# Side-chain changes in a minibinder for a Nocardia AMP-binding enzyme

The target is an AMP-binding enzyme from *Nocardia coubleae*, possibly just one domain of it.

Target sequence: MILRGGFNVYPTEVEAALMRHPRIAQVAVIGVPDEHYGEEIVAVVVPDGEVSEQEVIDFARSRVAKYKYPRRVEFVTELPLGPTHKVLKRELRQRFGSGE

The site includes Arg4, Phe7 and Asn8 in strands, Lys66 and Tyr67 in helices, and loop residues Gly5, Gly6, Glu35, His36, Tyr37, Gly38, Ala65 and Arg71. A 77-residue minibinder faces it with its first two helices.

Starting binder: SLESFRAFVDEQVEAIFDVVENADERGRLSEEDRENLENQIDHYERLLEKYKREGKEEEVRELEFLIDLVRRVLAAN

In silico complex, binder last:
Amino acid sequence: MILRGGFNVYPTEVEAALMRHPRIAQVAVIGVPDEHYGEEIVAVVVPDGEVSEQEVIDFARSRVAKYKYPRRVEFVTELPLGPTHKVLKRELRQRFGSGE
Amino acid sequence: SLESFRAFVDEQVEAIFDVVENADERGRLSEEDRENLENQIDHYERLLEKYKREGKEEEVRELEFLIDLVRRVLAAN
């Protein structure tokens, strides 16, 4: 669960919405540190074809409430998986979190 | 920056008003919306303490405004 400016955002809901996009092969939604919001919503996307950050954001914006859509998208070739085939979100937070 | 902080405040005000507009026909907040507003107060209070220590007086005033606004919404609904 991500807390963005006091709003509860559940990654699985946002991930499910984004997986409807035909050019998204895989997605993981994470919270990263943010100066004002506490956490910011980042979608880490494995694309399947040509898709821009703004296109992913707009797609999510049309499908979830205003406070739930990701403000950042990071494109990767693959998501890190653990032994149980679950996405290792801690590694994604370390890679894409500013930590400032 | 003060500019980025003011953008944050503007978005928070909009979000608070969106919650009020989505109240049911009797003006009642959903349990989820009430929880979100309570979490916003907690978040604003943490930022308030940070900015007081940093001497950021304008940010402190804006956070006090946000806390008061959310408290009024919770009391009215």

All structures and binding outcomes here come from computation, not measurement. Each trial alters the binder and is compared with the running best, initially the starting design.

## Asp18→Glu

Binder Asp18, in helix 1, forms a salt bridge with target Lys66. What does a longer acid do?

Predicted affinity holds steady. Glu18 keeps the bridge and lies against the lysine, while binder Glu14 loses its own bridge there, perhaps an even trade.

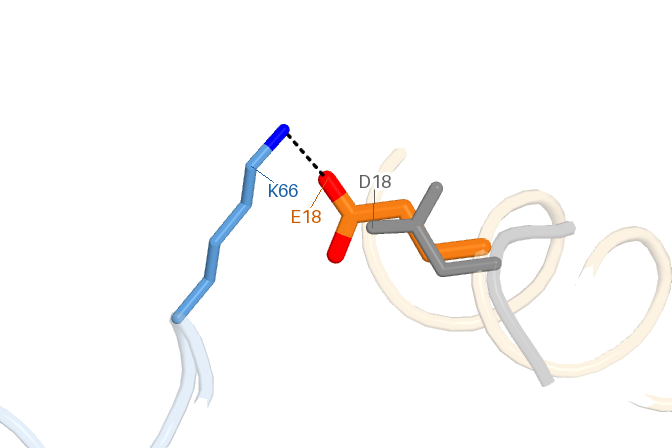
Asp18→Glu beside target Lys66, with the old side chain gray, the new one orange and target residues blue. Throughout, dashed lines are the polar contacts of just the one model drawn; some don't hold up in repeat predictions, and the text doesn't count them.

## Phe8→Ile

In helix 1, binder Phe8 rests against target His36 and Tyr37. How does isoleucine compare?

It is predicted to bind far worse, and the binder's placement becomes uncertain. A shorter side chain that branches near the backbone may fit those rings poorly.

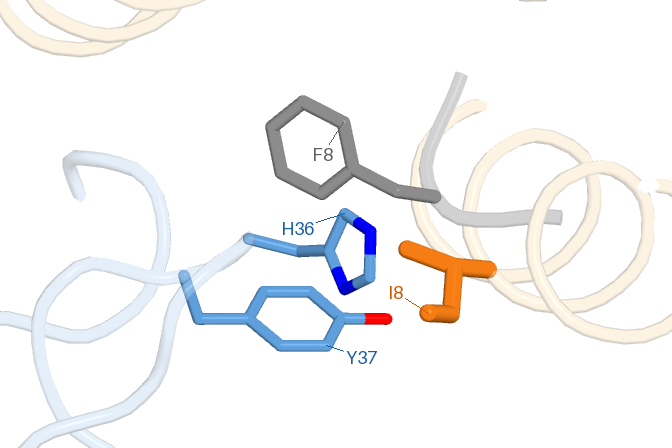
Phe8→Ile with target His36 and Tyr37.

## Ser4→Val

Binder Ser4, early in helix 1, hydrogen-bonds to target His36. Does removing its hydroxyl matter?

The design ranks about the same. Valine only grazes His36, and binder Lys50 gains a salt bridge with target Glu35. The hydrogen bond seems dispensable.

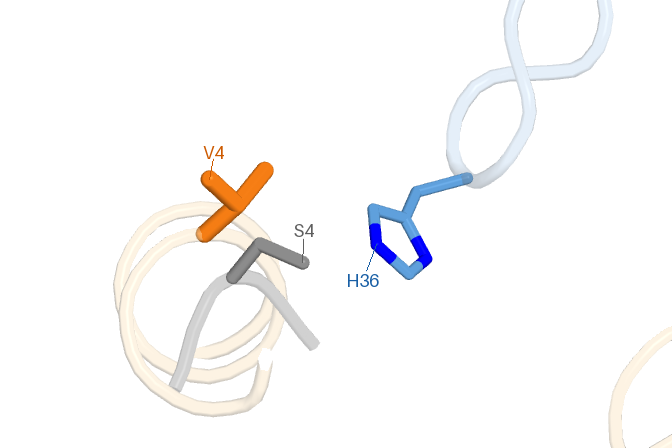
Ser4→Val near target His36.

## Phe5→Met + Asn36→Ser

Binder Phe5, in helix 1, leans on target His36, and binder Asn36, in helix 2, on target Phe7. What follows when both change?

The pair is predicted to impair binding. Both replacements keep their partners, though binder Glu32 loses its hydrogen bond to target Tyr67. Smaller side chains may cover less surface, but neither change can be singled out.

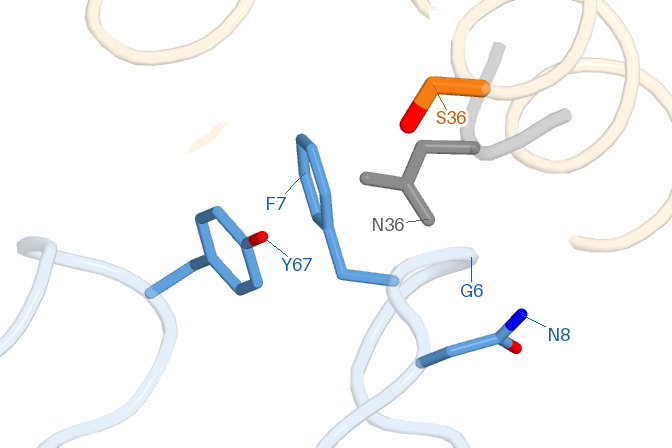
Asn36→Ser with target Gly6, Phe7, Asn8 and Tyr67.

## Glu32→Val

From helix 2, binder Glu32 hydrogen-bonds to target Tyr67. What happens with a nonpolar replacement?

Predicted binding is essentially unchanged. Val32 only brushes the tyrosine, suggesting that the bond contributes little.

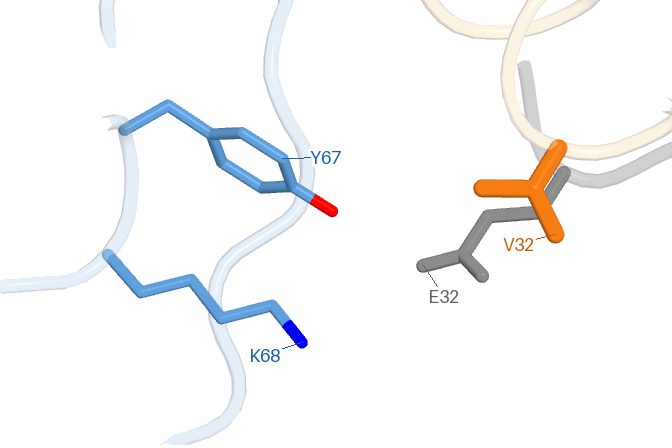
Glu32→Val near target Tyr67 and Lys68.

## Phe5→His + Asp18→Gln

Binder Phe5 contacts target His36, and binder Asp18 pairs with target Lys66. How do a polar ring and a neutral amide fare?

Together they rank worse. His5 still meets His36, but Gln18 hardly reaches Lys66, and binder Glu32 again loses its bond to target Tyr67. The missing charge, the more polar ring or both could be responsible.

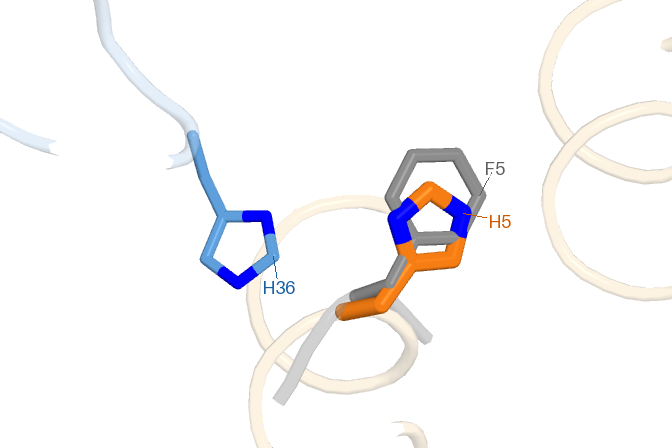
Phe5→His beside target His36.

## Phe8→Tyr + Glu11→Lys

Binder Phe8 touches target His36 and Tyr37. One turn along, binder Glu11 forms salt bridges with target Arg4 and Arg71, and both hydrogen-bonds to and rests against Tyr37. What comes of adding a hydroxyl and reversing a charge?

Predicted affinity falls sharply, leaving no reliable binding arrangement. Repulsion between lysine and the arginines is a plausible cause, although tyrosine's effect cannot be separated.

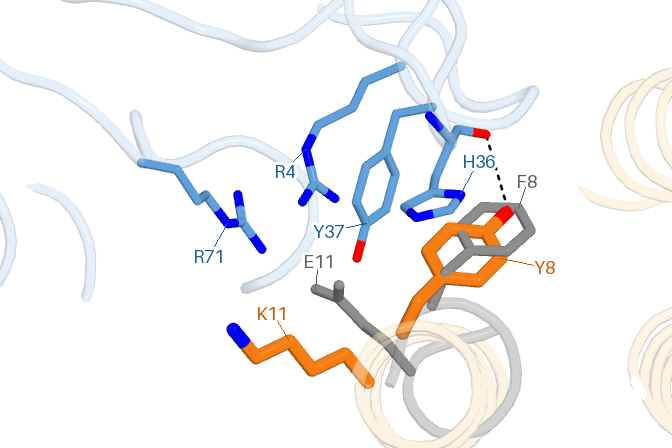
Phe8→Tyr + Glu11→Lys with target Arg4, His36, Tyr37 and Arg71.

## Tyr44→His

Binder Tyr44, in helix 2, has no lasting contact with the target. What effect does histidine have here?

It is predicted to improve binding, and this design becomes the running best. His44 makes no lasting contact either. Binder Val19 now meets target Phe7, but it also did so in trials that brought no gain, so the contacts leave this result unexplained.

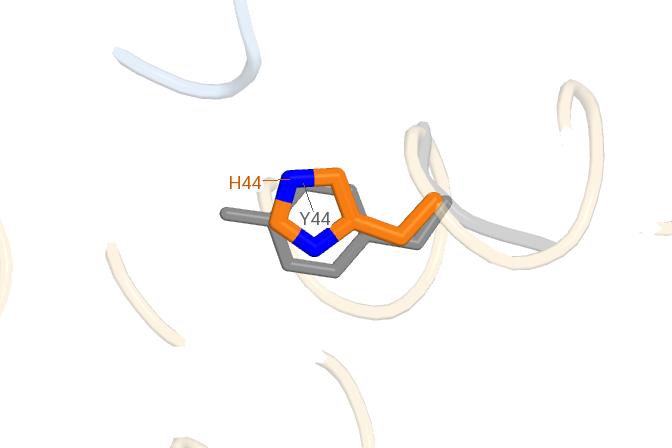
Tyr44→His, with no target residue close enough to be drawn.

## Gln40→Val

In the running best, binder Gln40 in helix 2 lies against target Phe7. How does a compact hydrophobic residue compare?

Predicted affinity rises, and the change is kept. Val40 contacts target Gly6 and Phe7; an exposed glycine backbone and an aromatic ring plausibly suit a small nonpolar group. Other contacts shift too: binder Asn36 gains a hydrogen bond to target Tyr67, while binder Phe5 loses a backbone bond to target His36.

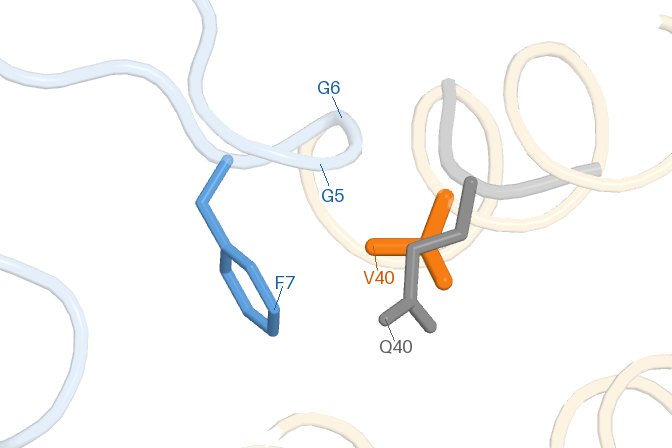
Gln40→Val with target Gly5, Gly6 and Phe7.

## Phe8→Met

Binder Phe8 still sits against target His36 and Tyr37. What does a flexible, sulfur-containing side chain do?

The ranking barely moves, so phenylalanine stays. Met8 touches both rings. Set beside the isoleucine trial, this suggests that reach and shape matter more than aromaticity.

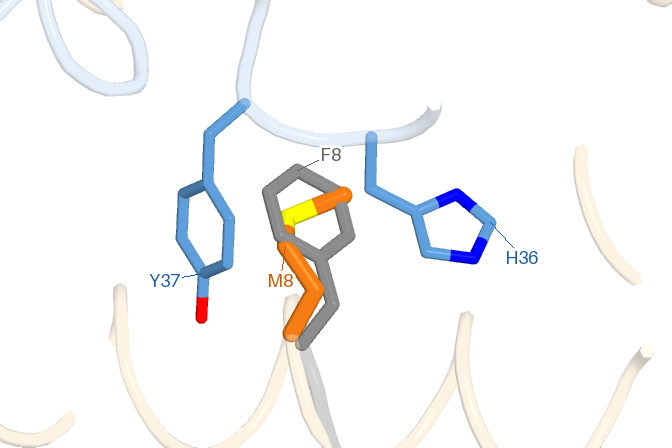
Phe8→Met with target His36 and Tyr37.

## Leu47→Phe

Binder Leu47, in helix 2, only skims target Glu35 and His36. What happens with a larger side chain?

The design is predicted to bind much worse. Phe47 skims the same residues, so the contacts offer no explanation. The ring might disturb how the binder's own helices fit together.

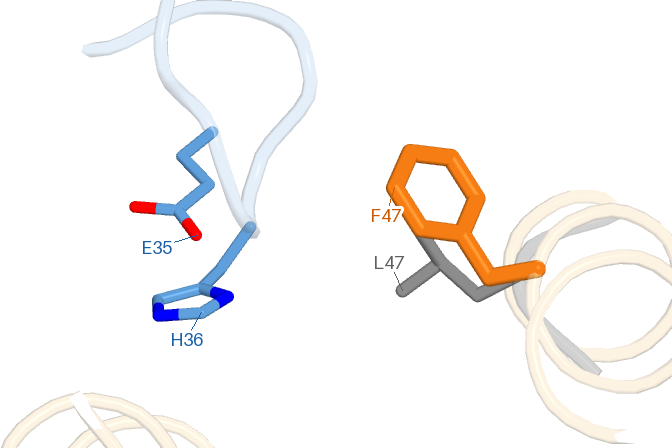
Leu47→Phe near target Glu35 and His36.

## Glu14→Gly

By now, binder Glu14 in helix 1 makes only glancing contact with target Lys66. Does deleting its side chain matter?

Predicted affinity stays level, and the change is not kept. Gly14 has no persistent target contact. Although glycine tends to destabilize helices, this peripheral position appears tolerant.

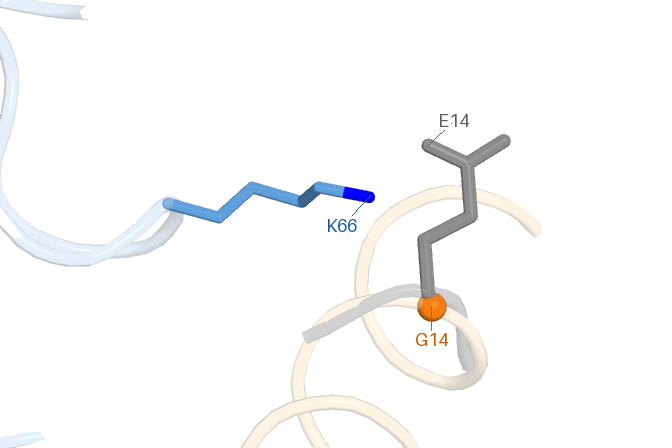
Glu14→Gly near target Lys66.

## Leu47→Ile

Binder Leu47 lies at the fringe of target Glu35 and His36. How does its isomer fare?

Isoleucine ranks worse, with only a faint contact to His36 remaining. Since an equal-sized and a larger replacement both lose ground, leucine's particular shape probably matters.

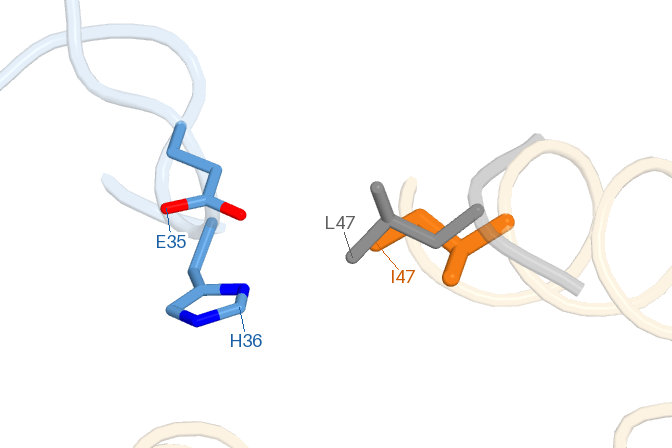
Leu47→Ile near target Glu35 and His36.

## Glu11→Asp

Binder Glu11 bridges to target Arg4 and Arg71 and hydrogen-bonds to target Tyr37. What does shortening the acid do?

The change is predicted to improve binding and joins the running best. Asp11 keeps those interactions and also nestles against Tyr37, while binder Gln12 loses contact with that ring. The shorter side chain may hold the charge in place with less flexibility to give up.

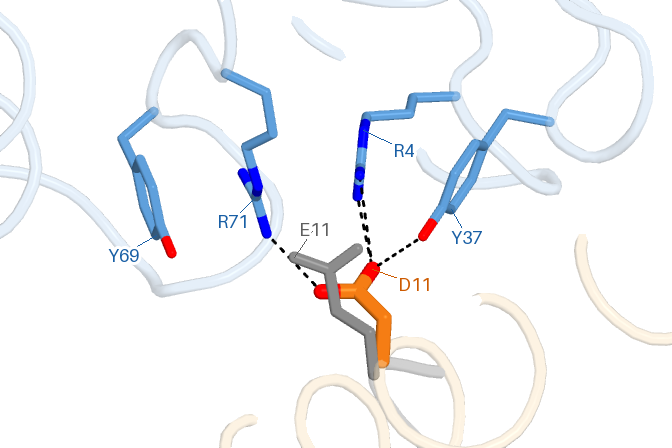
Glu11→Asp with target Arg4, Tyr37, Tyr69 and Arg71.

## Gln12→Leu

Binder Gln12, in helix 1, rests against target Gly5. What happens when its amide gives way to hydrocarbon?

Predicted affinity falls steeply. Leu12 contacts target Tyr37 instead. Binder His43 loses its contact with that ring, and binder Asn36 its hydrogen bond to target Asn8. Leucine cannot hydrogen-bond through its side chain to the exposed glycine backbone, and it may unsettle its neighbors.

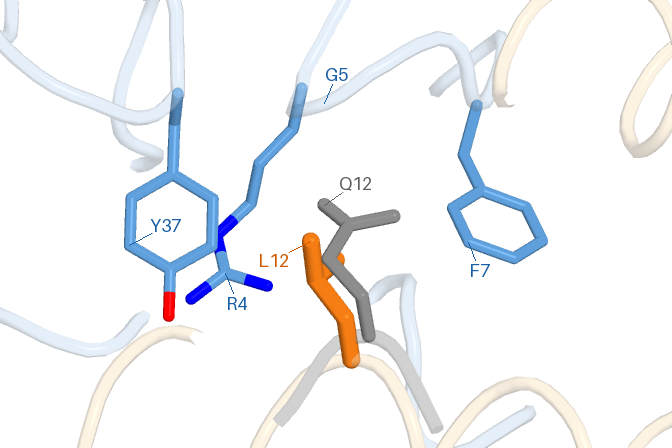
Gln12→Leu with target Arg4, Gly5, Phe7 and Tyr37.

## Ser4→Ala + Ala15→Ser

In helix 1, binder Ser4 hydrogen-bonds to target His36, and binder Ala15 touches target Phe7. What comes of exchanging the two residue types?

The pair ranks better, and both changes are carried forward. Ala4 only grazes His36, while Ser15 stays against Phe7. No new contact explains the gain. Alanine's preference for helices could help at position 4, but neither change was tried alone.

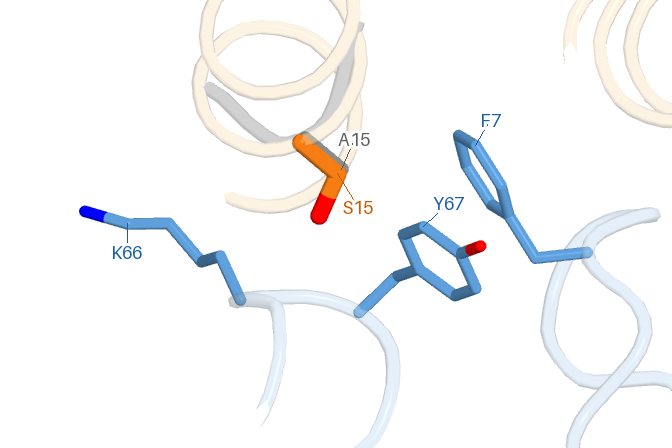
Ala15→Ser with target Phe7, Lys66 and Tyr67.

## Phe5→Asn

Binder Phe5 lies against target His36. How does a small polar residue compare?

Asparagine is predicted to impair binding. It scarcely reaches His36; binder Asp11 also stops resting on target Tyr37, and binder Gln12 shifts from target Gly5 to Tyr37. A large nonpolar ring seems to suit this spot, consistent with the paired trials that placed methionine or histidine here.

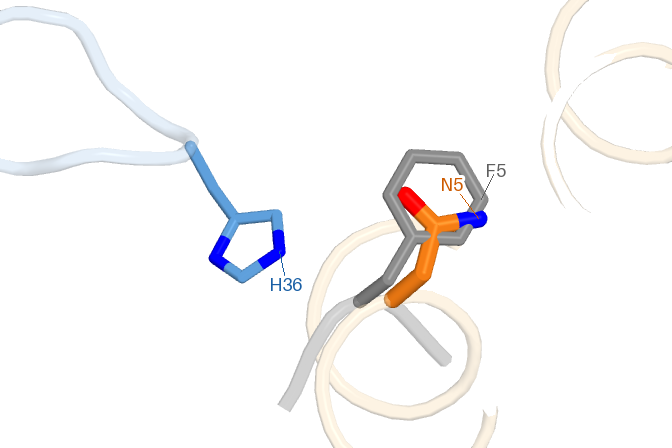
Phe5→Asn near target His36.

## The resulting design

The overall best carries Ser4→Ala + Glu11→Asp + Ala15→Ser + Gln40→Val + Tyr44→His. It is predicted to bind far better than the starting design, with a confidently modelled interface.

Final binder: SLEAFRAFVDDQVESIFDVVENADERGRLSEEDRENLENVIDHHERLLEKYKREGKEEEVRELEFLIDLVRRVLAAN

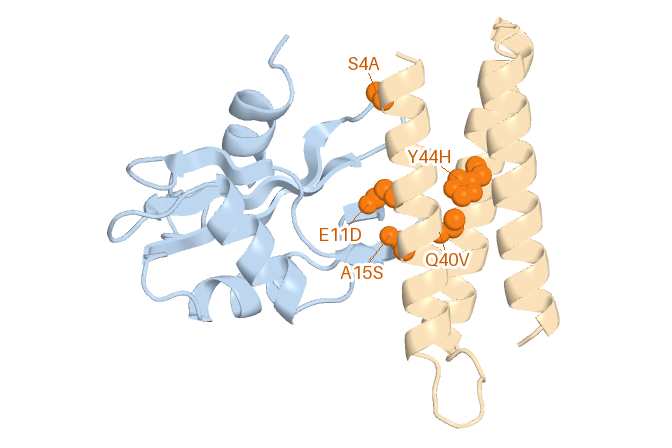
The final complex, with the target pale blue, the binder pale orange and side chains that differ from the start as orange spheres.

## What this target wants from a binder

Around target His36 and Tyr37, the predictions favor substantial nonpolar side chains: phenylalanine at binder position 5, phenylalanine or methionine at 8, and leucine at 47. Binder His43 and Tyr51 add hydrogen bonds to His36, though neither was varied.

Target Arg4 and Arg71 call for an acid at binder position 11, preferably aspartate. Along target Gly5, Gly6 and Phe7, the predictions favor glutamine at binder position 12, which hydrogen-bonds to the Gly5 backbone in the final model, and a compact valine at 40.

Histidine at binder position 44 is favored for unclear reasons, and Ala4 and Ser15 are supported only as a pair. Binder positions 4, 14 and 32 appear forgiving, and either acid serves at 18.

The predictions argue against asparagine at binder position 5, isoleucine at 8, leucine at 12, and phenylalanine or isoleucine at 47. A positive charge at 11 is probably also best avoided, although it was tried only alongside another change.